The target is a lipocalin-like protein from Bacteroidota: MNRIYLISLIILLNISCNGFGPVDMSIETENFKISQDELLGKWKMDSFSYKYLSSFKNDSIIIEFKNDSTFILNTSSKLFDNKIDNTTVKGTWKIESFKREKSIILNFKDNISKELQIYKNDKDFQLWHFLSDPDSGERIRFLR

The starting binder is a nanobody, numbered sequentially along its chain: EVQLVESGGGLVQAGGSLRLSCVASGITIDDDFVAWYRQPPGNERDWVATILSDNTQYADSVKGRFTVSRDNAKNTLYLQMNSLEPEDTATYYCWDDDREIWGQGTLVTVSS

A model of the two together, with the target as the first chain:
């Protein structure tokens, strides 16, 4: 009883202290290796993300990373400001590391840049963008 | 008529340098998503370099040797190729992604 209660409490506190909100405790933010080849292909925005968006689209929101350092996204960069629209845009992408964290930098036209932070759970990577203070947990997530 | 015209190709010895030009006519390319590709003899077309606004990206095989740039006043895309190797032998094409057009290509031959 007490040991199970303590383990559950520690897990909940760690989730809250990390500023991710109600997330899987197996999510890693650092200490993993990744190459560009591992990110290639289509990534789909999940249903959780719609909680924080001001608009909807009937089709899934998909970003595709290609080996020529280009991406295709079936909405505009306003997604990163919580808005979906009916456009399809292209841009360039690269992985950058800063203080042991890894991110995808997305470059759009007009010198607009956005960031997807790379996280890892037990099975695969997840790509997140926080829409406000990370402690709020408000974010979009791309999974595959 | 809208077109892209590459020039500057030729025969060069390994270790040498060339600068390719891609002149756009009938359009302006000053904010376009533009790229260089190459097709080695008997192979498929491979991506080389991309420029989008002020952001440049390079294939791993050319990083540190090739530099892509744009001169908006001349409506021209450039590819500066340094430290050329025989494996760089290919026909080089410029691509405008916004207009979905290719140039005609310029042949680069790097001799050992």
């Amino acid at each position: 009883m007490n040991r199970i209660y303590l383990i559950s409490l520690i897990i909940l506190l760690n989730i809250s202290c990390n500023g991710f909100g109600p997330v899987d405790m197996s999510i890693e933010t650092e200490n993993f290796k990744i190459s560009q080849d591992e990110l290639l292909g289509k990534w789909k925005m999940d249903s959780f993300s719609y909680k924080y968006l001001s608009s909807f689209k009937n089709d899934s929101i998909i970003i595709e990373f290609k080996n020529d350092s280009t991406f295709i996204l079936n909405t505009s960069s306003k997604l990163f400001d919580n808005k979906i629209d009916n456009t399809t845009v292209k841009g360039t992408w690269k992985i950058e590391s800063f203080k042991r964290e890894k991110s995808i930098i997305l470059n759009f036209k007009d010198n607009i840049s956005k960031e997807l932070q790379i996280y890892k759970n037990d099975k695969d990577f997840q790509l997140w963008h926080f829409l406000s203070d990370p402690d709020s947990g408000e974010r979009i997530r791309f999974l595959r | 008529e809208v077109q892209l015209v590459e020039s500057g190709g030729g025969l060069v010895q390994a270790g040498g340098s060339l600068r390719l030009s891609c002149v756009a006519s009938g359009i302006t390319i000053d904010d376009d998503f533009v790229a260089w590709y190459r097709q080695p003899p008997g192979n498929e077309r491979d991506w080389v370099a991309t420029i989008l606004s002020d952001n440049t990206q390079y294939a791993d095989s050319v990083k540190g040797r090739f530099t892509v740039s744009r001169d908006n006043a001349k409506n021209t895309l450039y590819l500066q190729m340094n430290s050329l190797e025989p494996e760089d032998t290919a026909t080089y094409y410029c691509w405008d992604d916004d207009r979905e057009i290719w140039g005609q290509g310029t042949l680069v031959t790097v001799s050992s």

All structures and binding effects described here come from computation rather than measurement.

## Design 1: S53Q

S53Q, applied to the starting nanobody, yields a looser predicted binder. In CDR2, S53 hydrogen-bonds to the backbone of target D110 and rests against N111. The variant cannot be placed reliably on the target, perhaps because glutamine is too long for this loop contact as currently arranged. The starting design remains the reference.

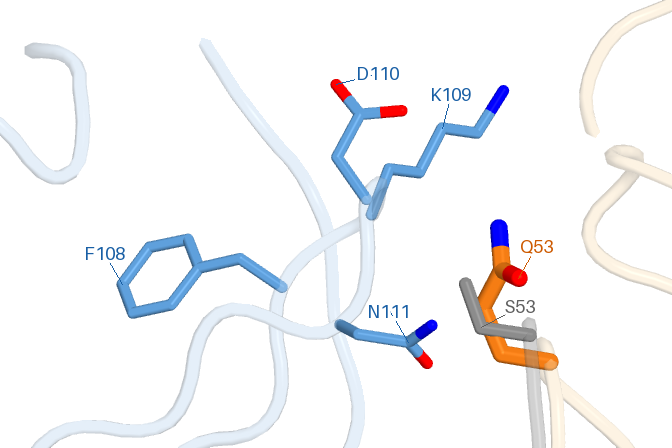
S53Q beside target F108, K109, D110 and N111, with the old side chain gray, the new one orange and the target's residues blue. Throughout, dashed lines are the polar contacts of just the one model drawn; the text follows the consensus of the predictions, so the two can differ.

## Design 2: D98R

The predicted affinity of the D98R variant comes out behind the reference. D98, in CDR3, forms a salt bridge with target K109. Arginine would turn that attraction into repulsion, which may explain why no dependable binding mode emerges.

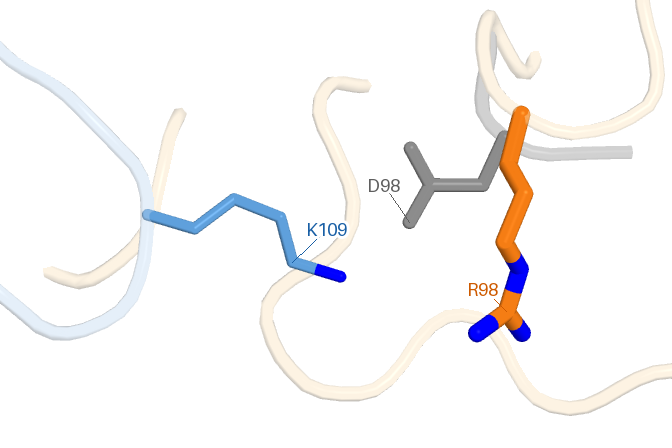
D98R with target K109.

## Design 3: S53V

S53V leaves the binder's modelled hold on the target looser. Valine lacks a hydroxyl to bond with the target's D110 backbone and adds a greasy branch beside a polar loop. Either could matter, but the placement is too uncertain to tell.

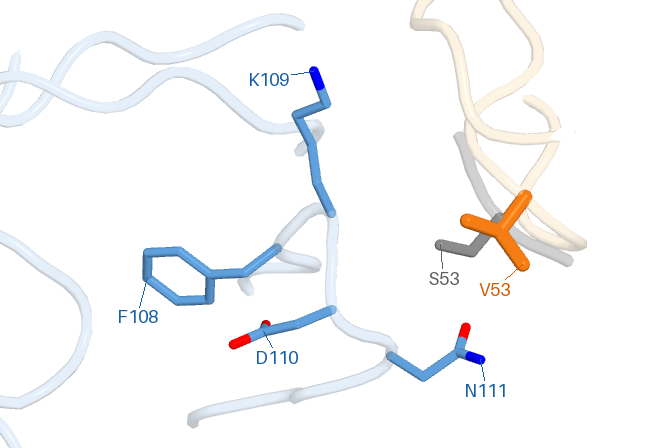
S53V with target F108, K109, D110 and N111.

## Design 4: L52V, N55T, D97G

Together, L52V, N55T and D97G yield a weaker predicted binder. In the reference, CDR2's L52 lies across target G91, T92, F108 and K109, and N55 meets target N107. CDR3's D97 pairs with target K90. Shortening these side chains could thin the interface, but the variant has no trustworthy pose and no single substitution can be blamed.

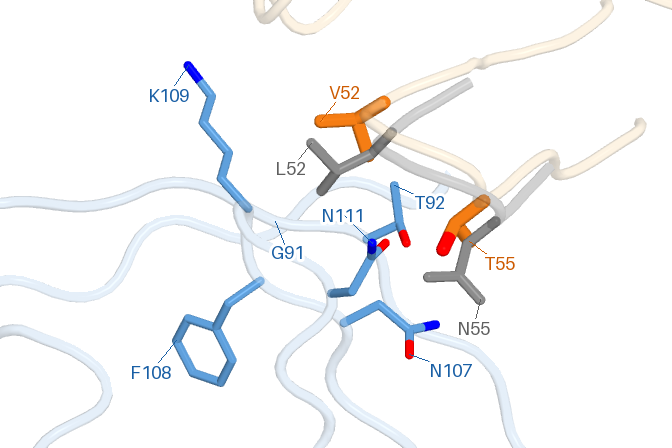
L52V and N55T with target G91, T92, N107, F108, K109 and N111.

## Design 5: I29V, D31E, F33V

The computed affinity of the I29V, D31E and F33V variant comes out ahead of the reference. All three lie in CDR1. Position 29 makes no lasting contact either way, and E31 keeps a negative charge near target D110. F33 covers target T70, K90, G91 and T92, whereas V33 touches only G91.

Elsewhere, binder T50 gains a hydrogen bond to the target's D68 backbone. Binder D97 gains a backbone hydrogen bond to K90, but also nears the like-charged D68. Binder L52 loses K109, and S53 loses its D110 bond and its packing with N111. Removing the bulky ring may let the nanobody settle differently, although the substitutions are not tested separately. This becomes the reference.

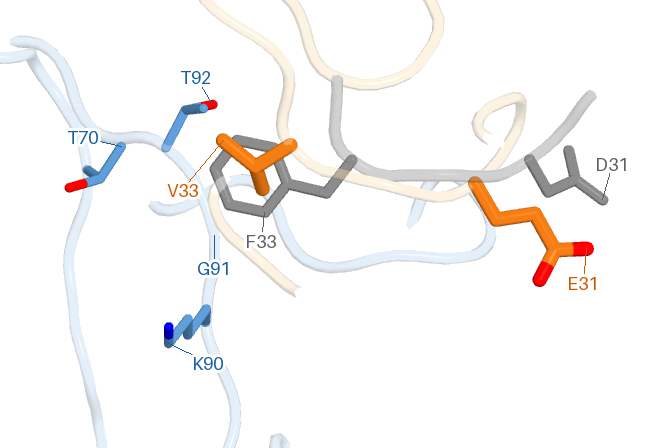
F33V and D31E with target T70, K90, G91 and T92.

## Design 6: D32Q

D32Q leaves the predicted hold about as it was. D32, in CDR1, only grazes target K109, and glutamine finds no regular partner, so the charge appears to contribute little. The substitution is not kept.

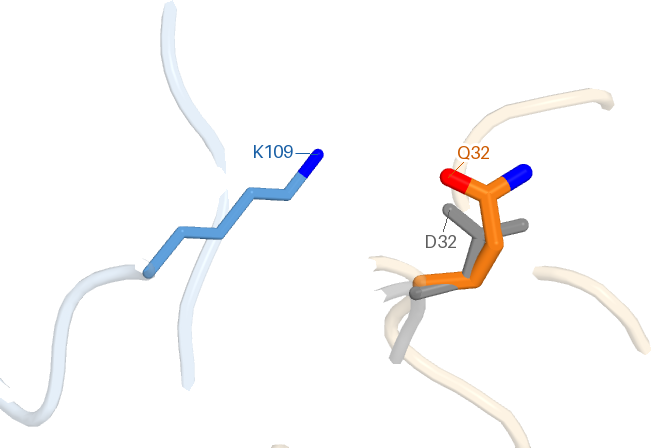
D32Q with target K109.

## Design 7: Q57H

Q57H yields a tighter predicted binder than the reference. Q57, in CDR2, rests on target S69 and K94. Histidine keeps both, adds packing against T92, and hydrogen-bonds to T92 and the W93 backbone. A flat ring with polar nitrogens seems well suited to covering these strand residues while bonding to them. H57 is carried forward.

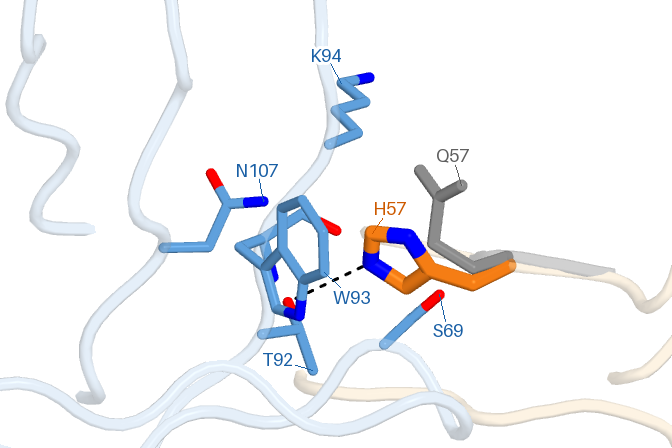
Q57H with target S69, T92, W93, K94 and N107.

## Design 8: D32V, D97I, D98E

With D32V, D97I and D98E, modelled affinity falls behind the reference. V32 gives up a marginal contact with target K109. I97 keeps the backbone bond to target K90 and packs against T70, shedding both the K90 salt bridge and the repulsion from D68. E98 only brushes K90 and loses the K109 salt bridge. Binder E31 also leaves the vicinity of target D110.

The lost K109 pairing is a plausible cost, consistent with D98R, but the combination leaves the cause open.

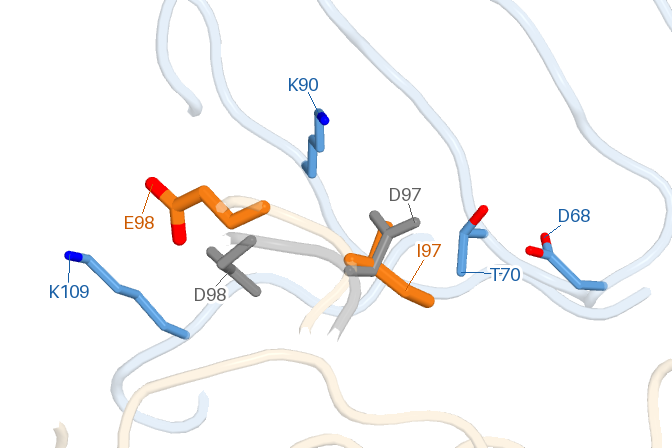
D97I and D98E with target D68, T70, K90 and K109.

## Design 9: S53Q

S53Q, made on the current reference, tightens the predicted hold. Serine here hardly reaches target N111, whereas glutamine packs against K109 and N111 and hydrogen-bonds to the N111 backbone.

The same substitution scores against the binder in design 1, where serine has its own bond to the loop. That bond disappears in design 5, probably leaving a gap that a longer polar side chain can span. Q53 joins the reference.

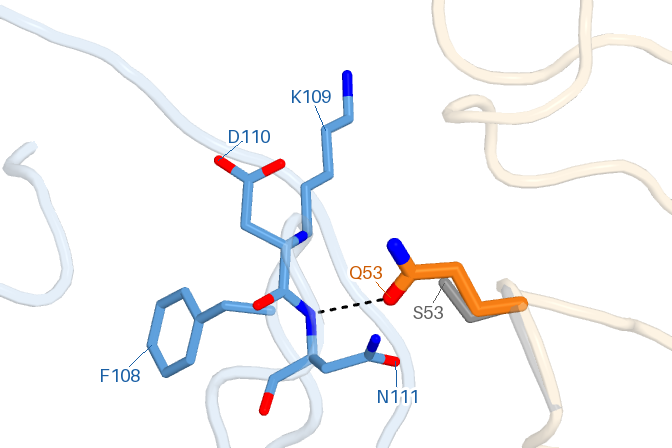
S53Q with target F108, K109, D110 and N111.

## Design 10: D97A

D97A yields a binder expected to be tighter than the reference. Alanine gives up the salt bridge with target K90 but keeps the backbone hydrogen bond to it. It also removes a negative charge near target D68, against which framework residue Y37 now packs. Relief of that repulsion seems to outweigh the lost bridge. Glycine and isoleucine also remove the charge in designs 4 and 8, but accompanying substitutions obscure their effects. A97 is retained.

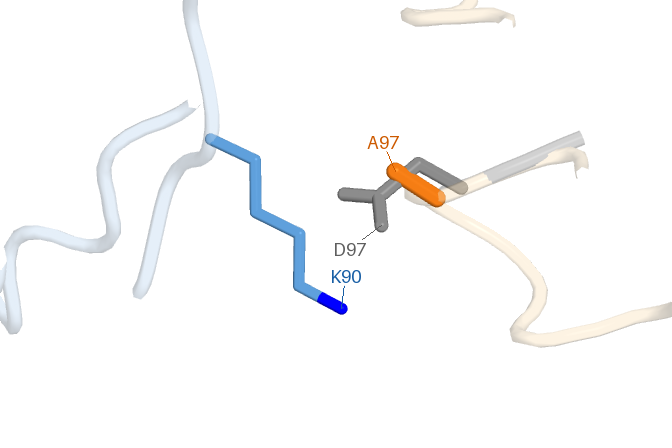
D97A with target K90.

## Design 11: E100D

The predicted affinity of the E100D variant comes out roughly even with the reference. E100, in CDR3, forms a salt bridge with target K90 that the shorter aspartate does not maintain. The bridge appears to be worth little, as is common for exposed ion pairs. E100 stays.

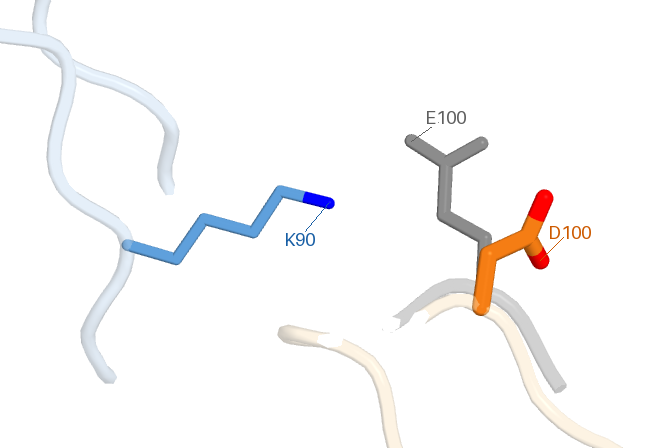
E100D with target K90.

## Design 12: D32E, L52S, N55D

D32E, L52S and N55D leave the computed hold far looser. E32 only skims target K109. D55 keeps its packing with target N107 and adds hydrogen bonds to T92 and N107. L52 covers target G91, T92, N107 and F108, but serine retains just a faint touch on T92. Binder V33 also loses G91, and E31 is no longer near target D110.

Loss of the leucine's nonpolar cover is the likeliest cause, though it is not isolated. The added hydrogen bonds do not compensate, and the reference stands.

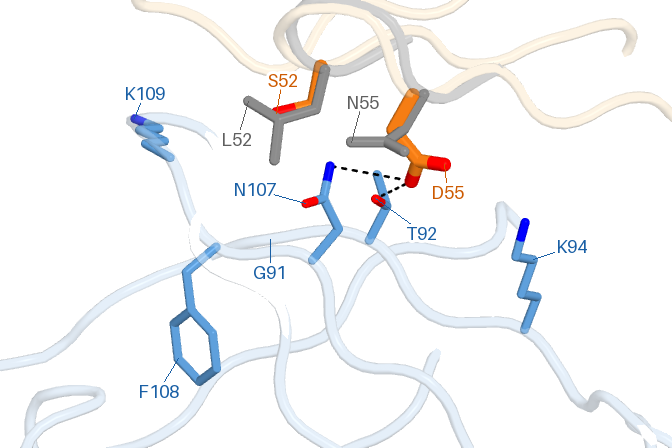
L52S and N55D with target G91, T92, K94, N107, F108 and K109.

## Design 13: V33P, T50I, Q53V

V33P, T50I and Q53V yield a much looser predicted binder. In the reference, V33 sits on target T70 and G91, and T50 bonds to the target's D68 backbone. Q53 lies against target K109 and bonds to the D110 and N111 backbones. Isoleucine and valine cannot form side-chain hydrogen bonds, and proline may distort CDR1. With no credible pose for the variant, these remain possible explanations only.

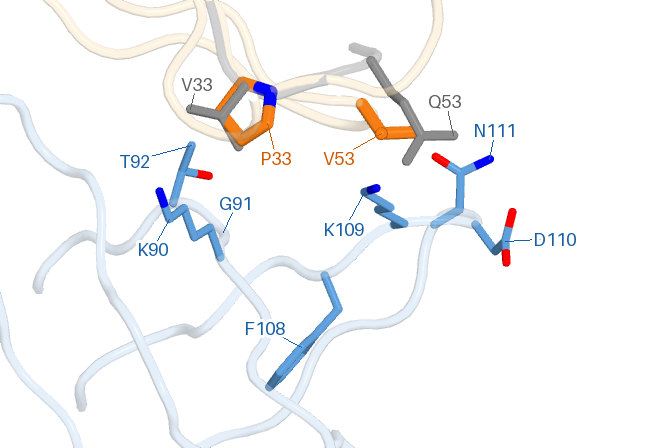
V33P and Q53V with target K90, G91, T92, F108, K109, D110 and N111, the variant laid onto the earlier design's pose.

## Design 14: T28L

The modelled affinity of the T28L variant comes out about level with the reference. Neither side chain at this CDR1 position engages the target consistently, so the added nonpolar surface seems to go unused. T28 stays.

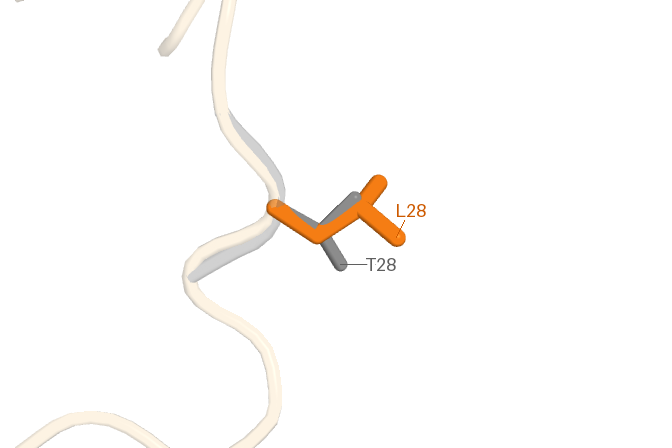
T28L, with the old binder laid onto the new pose and no target residue close enough to draw.

## Design 15: L52T, Q53L, W95K

L52T, Q53L and W95K leave the predicted hold much looser. Threonine offers less cover for the target's G91, T92, N107 and F108 patch, and leucine cannot replace glutamine's bonds to the D110 and N111 backbones. W95, in CDR3, scarcely contacts target D68, but lysine there could disturb the nanobody's own packing. The variant's position on the target is unresolved, and the effects cannot be separated.

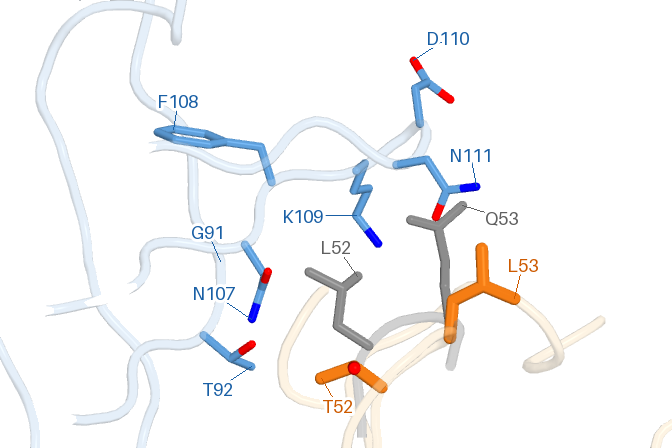
L52T and Q53L with target G91, T92, N107, F108, K109, D110 and N111.

## What the predictions favor

The best overall is design 10, carrying I29V, D31E, F33V, S53Q, Q57H and D97A. It has a confidently modelled interface and is predicted to bind far better than the start.

Its sequence is: EVQLVESGGGLVQAGGSLRLSCVASGITVDEDVVAWYRQPPGNERDWVATILQDNTHYADSVKGRFTVSRDNAKNTLYLQMNSLEPEDTATYYCWDADREIWGQGTLVTVSS

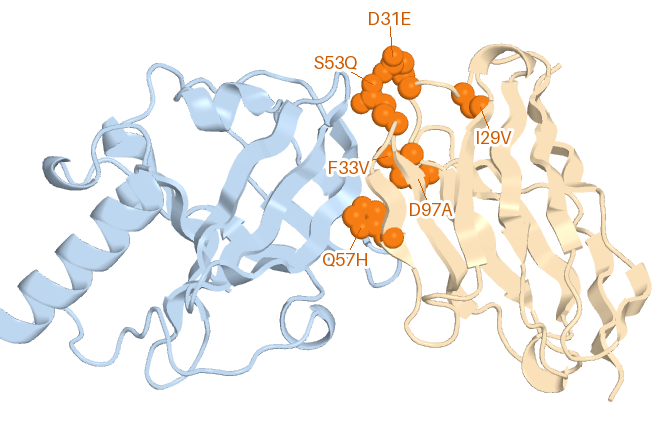
The final complex, with the target pale blue, the binder pale orange and side chains that differ from the start as orange spheres.

The predictions favor an interface carried largely by CDR2. Binder position 52 appears to need a leucine-sized nonpolar side chain over target G91, T92, N107 and F108. Every design that shrinks it fares worse, though always alongside other substitutions. Position 57 favors histidine, which both packs and hydrogen-bonds around target T92. Position 53 favors a polar side chain that reaches the target's loop backbone at D110 and N111: serine in the starting arrangement, glutamine after the CDR1 changes.

Around target D68, the favored binder keeps the hydrogen-bonding residues Y37, W47 and T50, with a small, neutral alanine at 97 whose backbone bonds to target K90. Valine at binder 33 suits target T70 and G91, although its contribution is not isolated. Binder positions 28, 32 and 100 tolerate the single substitutions tried, and salt bridges to target K90 appear dispensable.

The predictions argue against an acidic side chain at binder 97, a nonpolar one at 53, a smaller one at 52, and arginine at 98, which faces target K109 in the starting pose.